# Tuning a minibinder against a Tumebacillus SAF domain-containing protein

The target is a SAF domain-containing protein from Tumebacillus.

Target sequence: MKRTLLIVFCVSVGMGALGYTSWSQSTSSTVEAQPAPAMDDQTVKTIEVHGILPLKTKTDLIGESEVIVRGKVKDLLPSRWSNPNWERGQTIRNIVQTDVVVHVNQVYKGTPYDKDIAVRVDKGEVGNTVWKSEDEPDFTKGEDVILFLNQDNSDVARPEETYYVLSGMLQGKFSLDPKHPEDKRFHNDKESIDPASLTDEIPKEEEAYKKRPKPTPAKGDI

Starting binder: SKELIRELKEELRKIVEKYEPDVAEEKGKKLVKKYAKIMGIKPENLQLRRISNTGGFLLLLIRKK

Co-folded model of the target and the binder:
Amino acid sequence: MKRTLLIVFCVSVGMGALGYTSWSQSTSSTVEAQPAPAMDDQTVKTIEVHGILPLKTKTDLIGESEVIVRGKVKDLLPSRWSNPNWERGQTIRNIVQTDVVVHVNQVYKGTPYDKDIAVRVDKGEVGNTVWKSEDEPDFTKGEDVILFLNQDNSDVARPEETYYVLSGMLQGKFSLDPKHPEDKRFHNDKESIDPASLTDEIPKEEEAYKKRPKPTPAKGDI
Amino acid sequence: SKELIRELKEELRKIVEKYEPDVAEEKGKKLVKKYAKIMGIKPENLQLRRISNTGGFLLLLIRKK
């Protein structure tokens, strides 16, 4: 009649605020792969991500995006794995993502699902894993932005979750130049947007987008 | 090396701009395997993944430090 057992790990460690929706207390029989999989030691693992993207003009961004908003960056949520149940031996389908919370102040196209939206970017850190992307933009809390947004239809999409992704990664984020406060236009690396005229531009740019000749790929080259 | 990755990125960009996505994916993956072999990198540490929401690809390089 000895029921001396060591129940020491009823501690909800590091769960943050996520995962509460369907979570009950997956305790002793946790068969899930850990979010920071398989890396056995304190070695930092860096995944360098290089985007191979078509260049996007303002016409492309306007025509391709379901939602276009101006807003303020409210928060950056803790990074997490895209597939927390990933198992060893799978190809790399598990990436590090960060949700950026944006408070919408103005809508230029479409209907955002809420006043506060999540924008998911493919960069961040979880445990000893660093996911570096030169092609995902950085966000700063309090930043005023114009965002070109779509639904996530990638192979890492989470259809049970509500969020957007950027059209064209860093190309879909426009921000003010803090070095030039007199410049009221929003910029990415190549384009500029005047927020005062964007609403009037959208119907014309959408029509121009529809009329574009589609390129004919060269067949069998190489 | 960094030079080989830069060269690979440039060639992949040409493929993405020239071909429809299914063809670009096939050609791109072959090229990535070739570069992994040249670089002495295991295939699982240099991969090409399709981005389906706006077109394009991600080239993933895995390093341990």
């Amino acid at each position: 009649m000895k029921r001396t057992l060591l129940i020491v790990f009823c501690v909800s460690v590091g769960m943050g605020a996520l995962g509460y929706t369907s979570w009950s207390q997956s305790t002793s029989s946790t068969v899930e792969a850990q979010p920071a999989p398989a890396m056995d030691d304190q070695t930092v693992k860096t995944i360098e991500v290089h985007g191979i993207l078509p260049l996007k003009t303002k016409t492309d961004l306007i025509g391709e995006s379901e939602v276009i908003v101006r807003g303020k960056v409210k928060d950056l949520l803790p990074s997490r794995w895209s597939n927390p149940n990933w198992e060893r031996g799978q190809t790399i389908r598990n990436i590090v993502q960060t949700d950026v919370v944006v408070h919408v102040n103005q809508v230029y196209k479409g209907t955002p699902y809420d006043k506060d939206i999540a924008v998911r970017v493919d960069k961040g850190e979880v445990g000893n894993t660093v996911w570096k992307s030169e092609d995902e933009p950085d966000f700063t809390k309090g930043e005023d932005v114009i965002l070109f947004l779509n639904q996530d239809n990638s192979d890492v999409a989470r259809p049970e979750e509500t969020y957007y992704v950027l059209s064209g990664m860093l190309q879909g984020k426009f921000s003010l130049d803090p070095k030039h406060p007199e410049d009221k236009r929003f910029h990415n690396d190549k384009e500029s947007i005047d927020p005062a005229s964007l609403t009037d531009e959208i119907p014309k740019e959408e029509e121009a987008y529809k009329k574009r000749p589609k390129p004919t790929p060269a067949k069998g080259d190489i | 090396s960094k030079e080989l990755i830069r060269e690979l990125k440039e060639e992949l960009r040409k493929i993405v701009e020239k071909y429809e996505p299914d063809v670009a994916e096939e050609k791109g993956k072959k090229l990535v395997k070739k570069y992994a072999k040249i670089m002495g990198i295991k295939p699982e540490n240099l991969q090409l993944r399709r981005i389906s929401n706006t077109g394009g690809f991600l080239l993933l390089l895995i390093r341990k430090k």

Every structure and every effect on binding described here is predicted by computation, not measured.

## The paired strand and the first helix

Problem 1. The template, meaning the best binder so far, is at first the starting design. It receives F to D at position 57 and I to K at position 62. In its second strand, F57 forms a backbone hydrogen bond with target I52, and I62 rests against target K45 and I47. What do charges do here?

Solution. Computed binding goes down, and the template is kept. The variant cannot be placed reliably on the target. Charges may suit these partly nonpolar surroundings poorly, but neither substitution can be blamed alone.

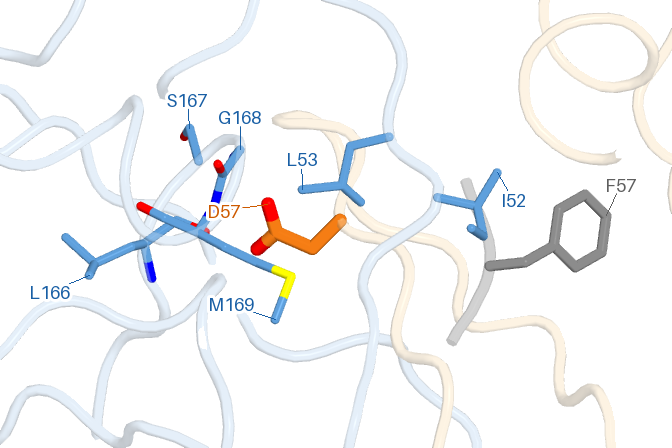
F to D at position 57, overlaid on the template's pose near target I52, L53 and M169, with the old side chain gray, the new one orange and target residues blue. Each close-up shows one of several predicted models, with close polar atoms joined by dashes; the text counts only contacts that most of the models share.

Problem 2. In the binder's first helix, K18 lies against target A218. What follows from K to H at position 18?

Solution. Computed binding holds steady, and K18 stays. H18 has no lasting contact, and binder S52 loses its hydrogen bonds to the backbone of target N153 and S154, which suggests that these interactions contribute little.

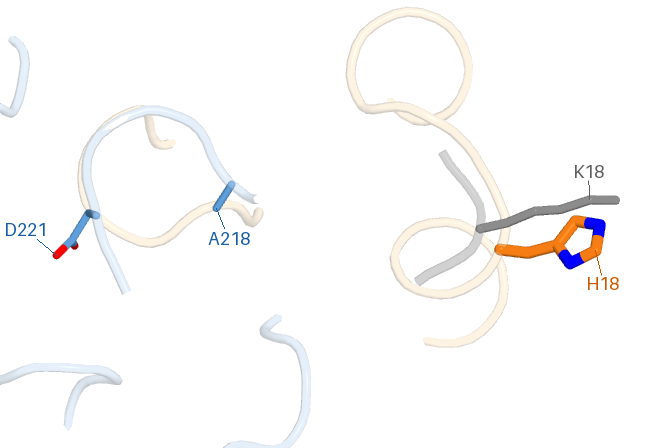
K to H at position 18, with target A218 and D221.

Problem 3. Binder R63 pairs with the backbone of target T46, and its side chain lies along target E48 in a salt bridge. How does R to L at position 63 fare?

Solution. The calculation has no real preference, so the template stands. L63 keeps the backbone bond and touches both target residues. The salt bridge appears dispensable.

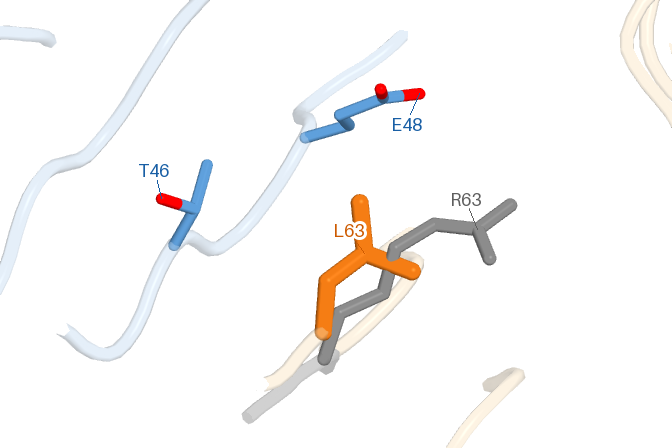
R to L at position 63, with target T46 and E48.

## Side chains of the two strands

Problem 4. This step combines R to H at position 49 with K to I at position 65. In the binder's first strand, R49 touches target R93 and pairs its charge with target D155, while the terminal K65 bonds to the backbone of target V44. What is the effect?

Solution. Computed binding is about the same, and neither substitution is kept. The binder shifts, and neither new residue holds a stable contact. Binder F57 gains packing against target I52, but the contacts do not clearly explain why the losses cost so little.

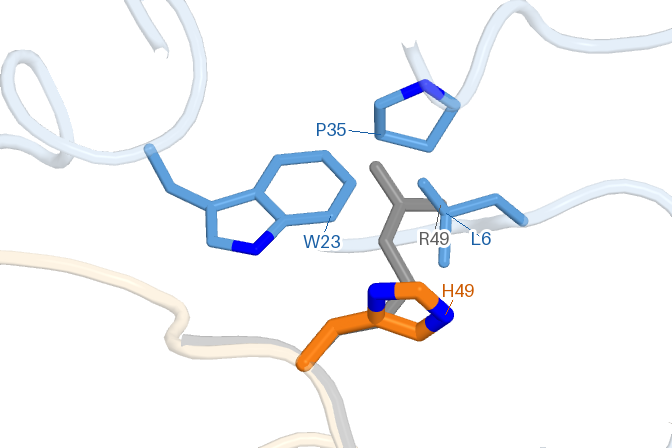
R to H at position 49, with the template overlaid on the new pose and target L6, W23 and P35 drawn.

Problem 5. Consider R to N at position 63. Does it matter if a short, neutral side chain replaces the arginine that contacts target T46 and E48?

Solution. There is little change in computed binding, and R63 remains. N63 retains only the backbone bond to target T46. As with leucine, the main chain seems to do the work here.

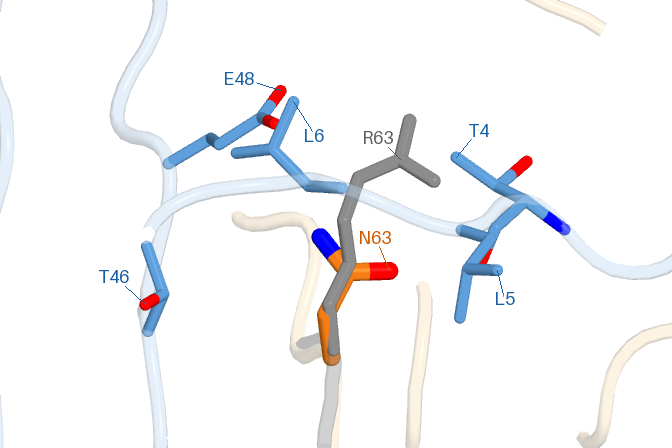
R to N at position 63, with the template overlaid on the new pose near target T46 and E48.

Problem 6. Binder L58 sits against the nonpolar target residues V49 and M169. What happens with L to E at position 58?

Solution. The substitution is roughly neutral in the calculation and is not carried forward. E58 loses target M169 but still touches target V49, perhaps through the nonpolar carbons that precede its charged tip.

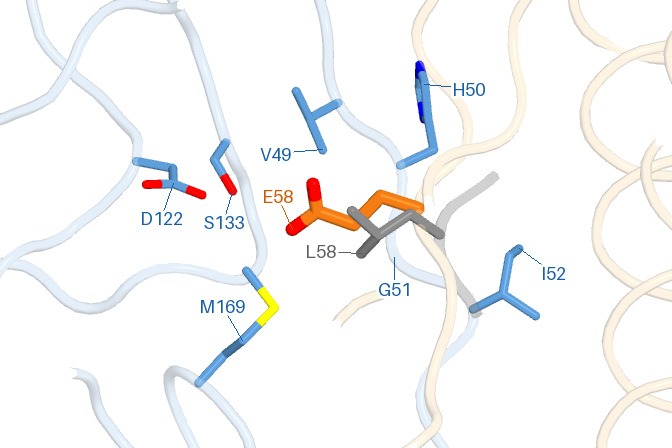
L to E at position 58, with target V49, D122 and M169.

Problem 7. Next come R to K at position 63 and K to I at position 65. The old residues bond to the backbone of target T46 and V44, respectively, and R63 also pairs with target E48. Does computed binding move?

Solution. It stays about level, leaving the template unchanged. K63 preserves the salt bridge, both backbone bonds persist, and I65 adds packing on target V44. The strand probably works much as before.

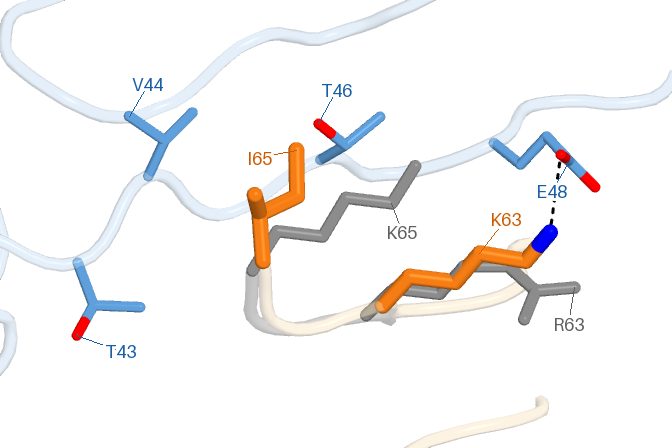
R to K at position 63 and K to I at position 65, with target V44, T46 and E48.

Problem 8. Binder R49 contacts target R93 and D155, and binder K65 meets target V44 through its backbone. What comes of R to Y at position 49 together with K to H at position 65?

Solution. Computed binding goes up sharply, and this variant becomes the template. Y49 gives up the salt bridge but stays against target R93. H65 keeps the backbone bond, leans on target V44 and hydrogen-bonds to target T46. As the binder shifts, its K9 gains a salt bridge to target E134.

An aromatic ring may be a better neighbor for target R93 than another positive charge, although the two substitutions are not tested separately.

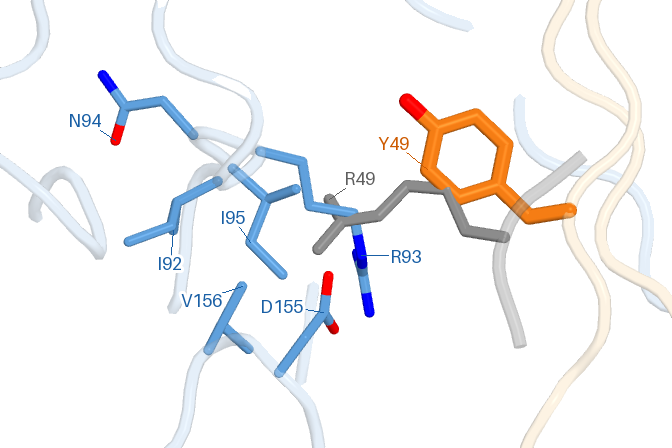
R to Y at position 49, with target R93 and D155.

## The middle of the paired strand

Problem 9. In the new template, F57 touches target I52 as well as bonding to its backbone. How does the larger ring of F to W at position 57 fare?

Solution. It is disfavored by the calculation and dropped. W57 makes the same contacts, but the binder moves and its L60 loses touch with target V49. The extra bulk may disturb packing farther along the strand.

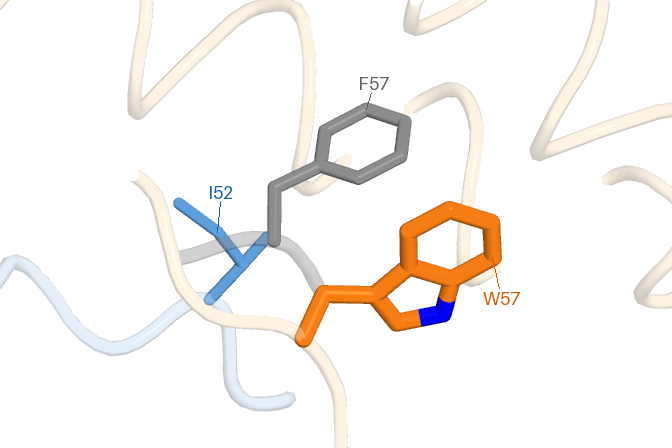
F to W at position 57, with target I52.

Problem 10. Binder L60 nestles among target I47, V49 and W131, while binder L61 lies against target E48 and pairs with its backbone. What is the result of L to M at position 60 plus L to Y at position 61?

Solution. Computed binding goes down, so both leucines stay. Y61 keeps its predecessor's contacts, but M60 misses target V49, and binder L58 parts from target M169. Looser nonpolar packing is a plausible cause, and either substitution could produce it.

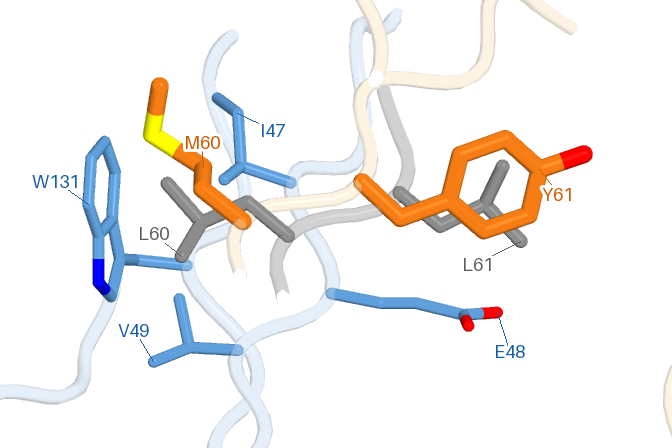
L to M at position 60 and L to Y at position 61, with target I47, E48, V49 and W131.

Problem 11. This step makes I to F at position 51 and F to V at position 57. Binder I51 only grazes target L53, whereas binder F57 holds target I52. What does relocating an aromatic ring do?

Solution. The calculation finds the two designs comparable, and the template is retained. F51 meets target S154, and V57 makes only glancing contacts. Binder L59 switches its backbone bond from target H50 to I52, so a shifted strand pairing may compensate.

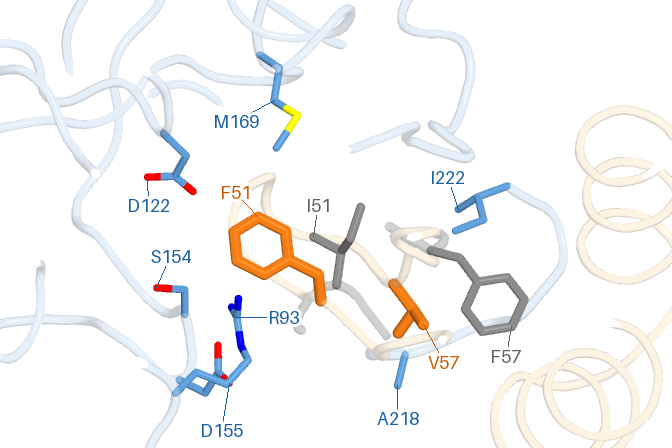
I to F at position 51 and F to V at position 57, with the template overlaid on the new pose near target S154, M169 and I222.

## The loop, the helices and the length of the strand

Problem 12. Binder P21, in the second helix, touches target P217, and the binder's loop residue T54 brushes target L53, P54 and K56. What follows from P to A at position 21 with T to D at position 54?

Solution. Computed binding hardly moves, and neither is adopted. A21 has no steady partner. D54 hydrogen-bonds to the backbone of target G168, and binder N53 gains bonds to target D152 and N153. However, D54 also approaches the like charge of target E64, so gains and penalties may cancel.

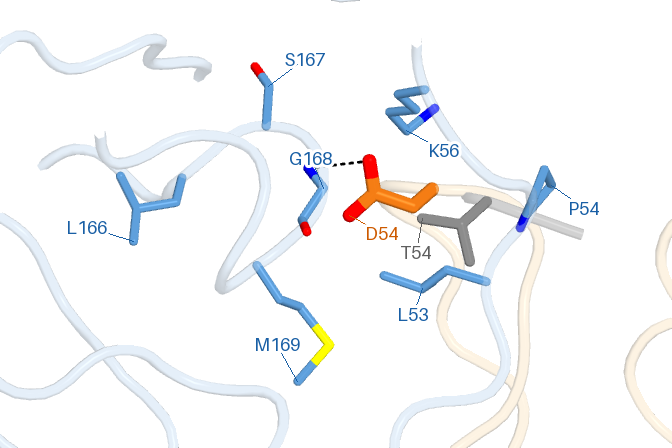
T to D at position 54, with target L53, P54, K56 and G168.

Problem 13. Binder K64 skims target T43 and V44. Binder H65 packs and pairs with target V44 and hydrogen-bonds to target T46. How do K to F at position 64 and H to L at position 65 fare?

Solution. The pair is disfavored by the calculation and set aside. F64 settles against target T43 and K45, while L65 keeps the contacts with target V44 but cannot make histidine's side-chain hydrogen bond. That loss may contribute, though a double substitution with a shifted pose leaves the cause open.

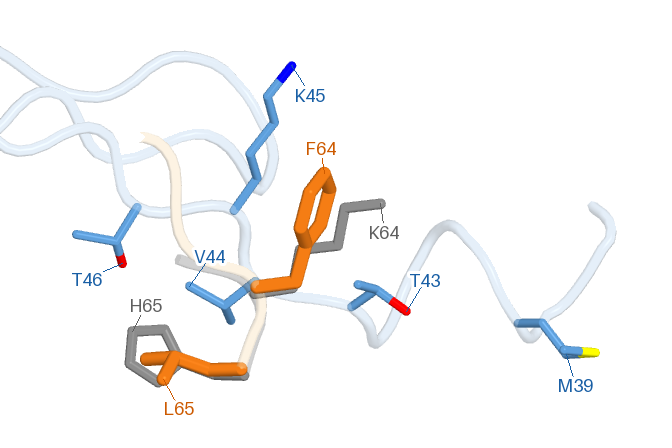
K to F at position 64 and H to L at position 65, with target T43, V44, K45 and T46.

Problem 14. Here F to W at position 57 is joined by I to R at position 62. Binder F57 holds target I52, and binder I62 lightly touches target T46 and I47. What does the combination do?

Solution. Computed binding goes down, and the template stands. Both new residues keep the old contacts, which therefore do not explain the result. Tryptophan is already disfavored alone, so the arginine's share is unknown.

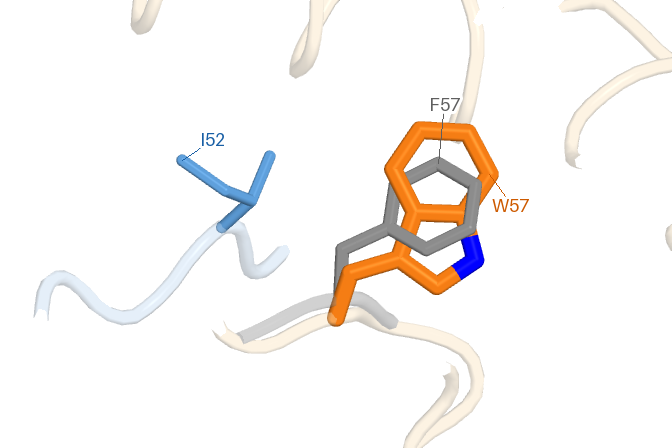
F to W at position 57, with the template overlaid on the new pose beside target I52.

Problem 15. The lone substitution is K to Y at position 64, where lysine makes only faint contact with target T43 and V44. What is the outcome?

Solution. Tyrosine is favored by the calculation and enters the template. Y64 lies against target T43 and K45, probably offering them a broader surface, and binder residues 18 to 20 gain contacts near the target's C-terminal end.

Binder H65 loses its hydrogen bond to target T46, so that bond alone is unlikely to explain step 13. The difference could lie in tyrosine's hydroxyl or in the residue at position 65.

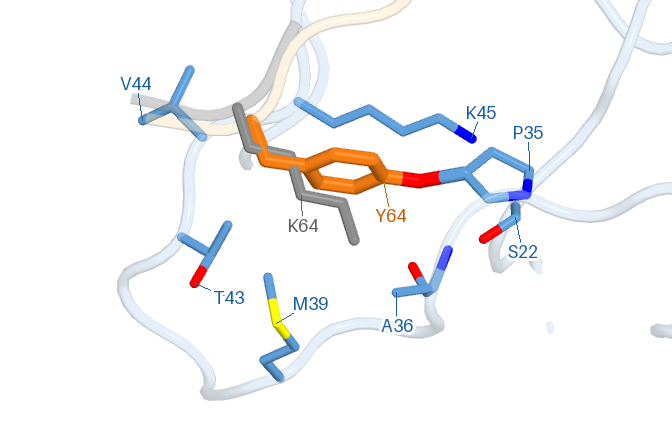
K to Y at position 64, with the template overlaid on the new pose near target T43, V44 and K45.

Problem 16. Binder I5 touches target H50, and binder L60 contacts target I47, V49 and W131. What happens with I to Y at position 5 and L to I at position 60?

Solution. Computed binding goes down steeply, and both are discarded. Y5 keeps its contact with target H50 and adds a hydrogen bond. I60 touches target R93 and W131 but loses target I47 and V49. Branching near the backbone may fit this patch poorly. The loss of target V49 echoes steps 9 and 10, though Y5 cannot be cleared.

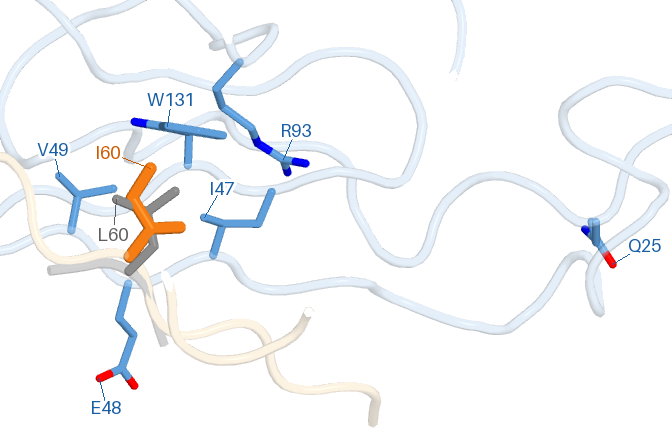
L to I at position 60, with target I47, V49, R93 and W131.

Problem 17. Binder S52 hydrogen-bonds to the backbone of target N153 and S154, and binder L59 pairs with the backbone of target H50. What comes of S to N at position 52 and L to F at position 59?

Solution. Computed binding goes up, and both substitutions are kept. N52 only brushes target residues 153 to 155, while F59 retains the backbone bond and adds packing against target H50. Contact between those rings is a plausible reason, but neither substitution is tested alone.

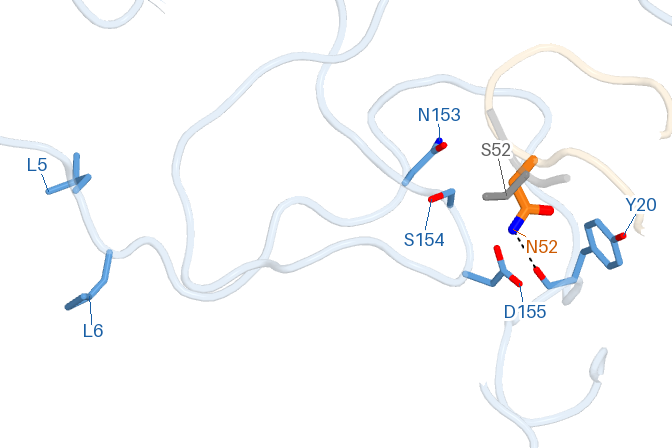
S to N at position 52, with target N153, S154 and D155.

## The whole interface

The design from step 17 is the best overall, with computed binding far above that of the start. It carries Y49 and H65 from step 8, Y64 from step 15, and N52 and F59 from step 17.

Final binder: SKELIRELKEELRKIVEKYEPDVAEEKGKKLVKKYAKIMGIKPENLQLYRINNTGGFLFLLIRYH

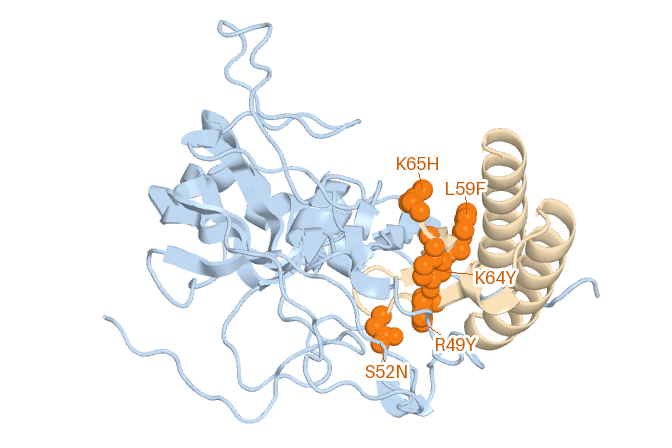
The final complex, with the target pale blue, the binder pale orange and side chains that differ from the start as orange spheres.

The predictions favor a binder strand whose positions 57, 59, 61, 63 and 65 pair with the backbone of target I52, H50, E48, T46 and V44. Leucine at binder position 60 appears best suited to the patch of target I47, V49 and W131. The binder's first helix covers target H50 with I5 and target I52 with K9, L12, R13 and V16, and its K9 also pairs with target E134.

Around this core, the calculation favors rings. The clearest case is binder Y64 against target T43 and K45. Binder Y49, F59 and H65, facing target R93, H50 and V44 respectively, are each supported only as part of a paired substitution. Binder position 63 accepts varied side chains, and positions 18 and 58 tolerate the replacements tried.

The predictions argue against tryptophan at position 57, against combining D57 with K62 or F64 with L65 in the binder, and against changes that pull binder position 60 away from target V49.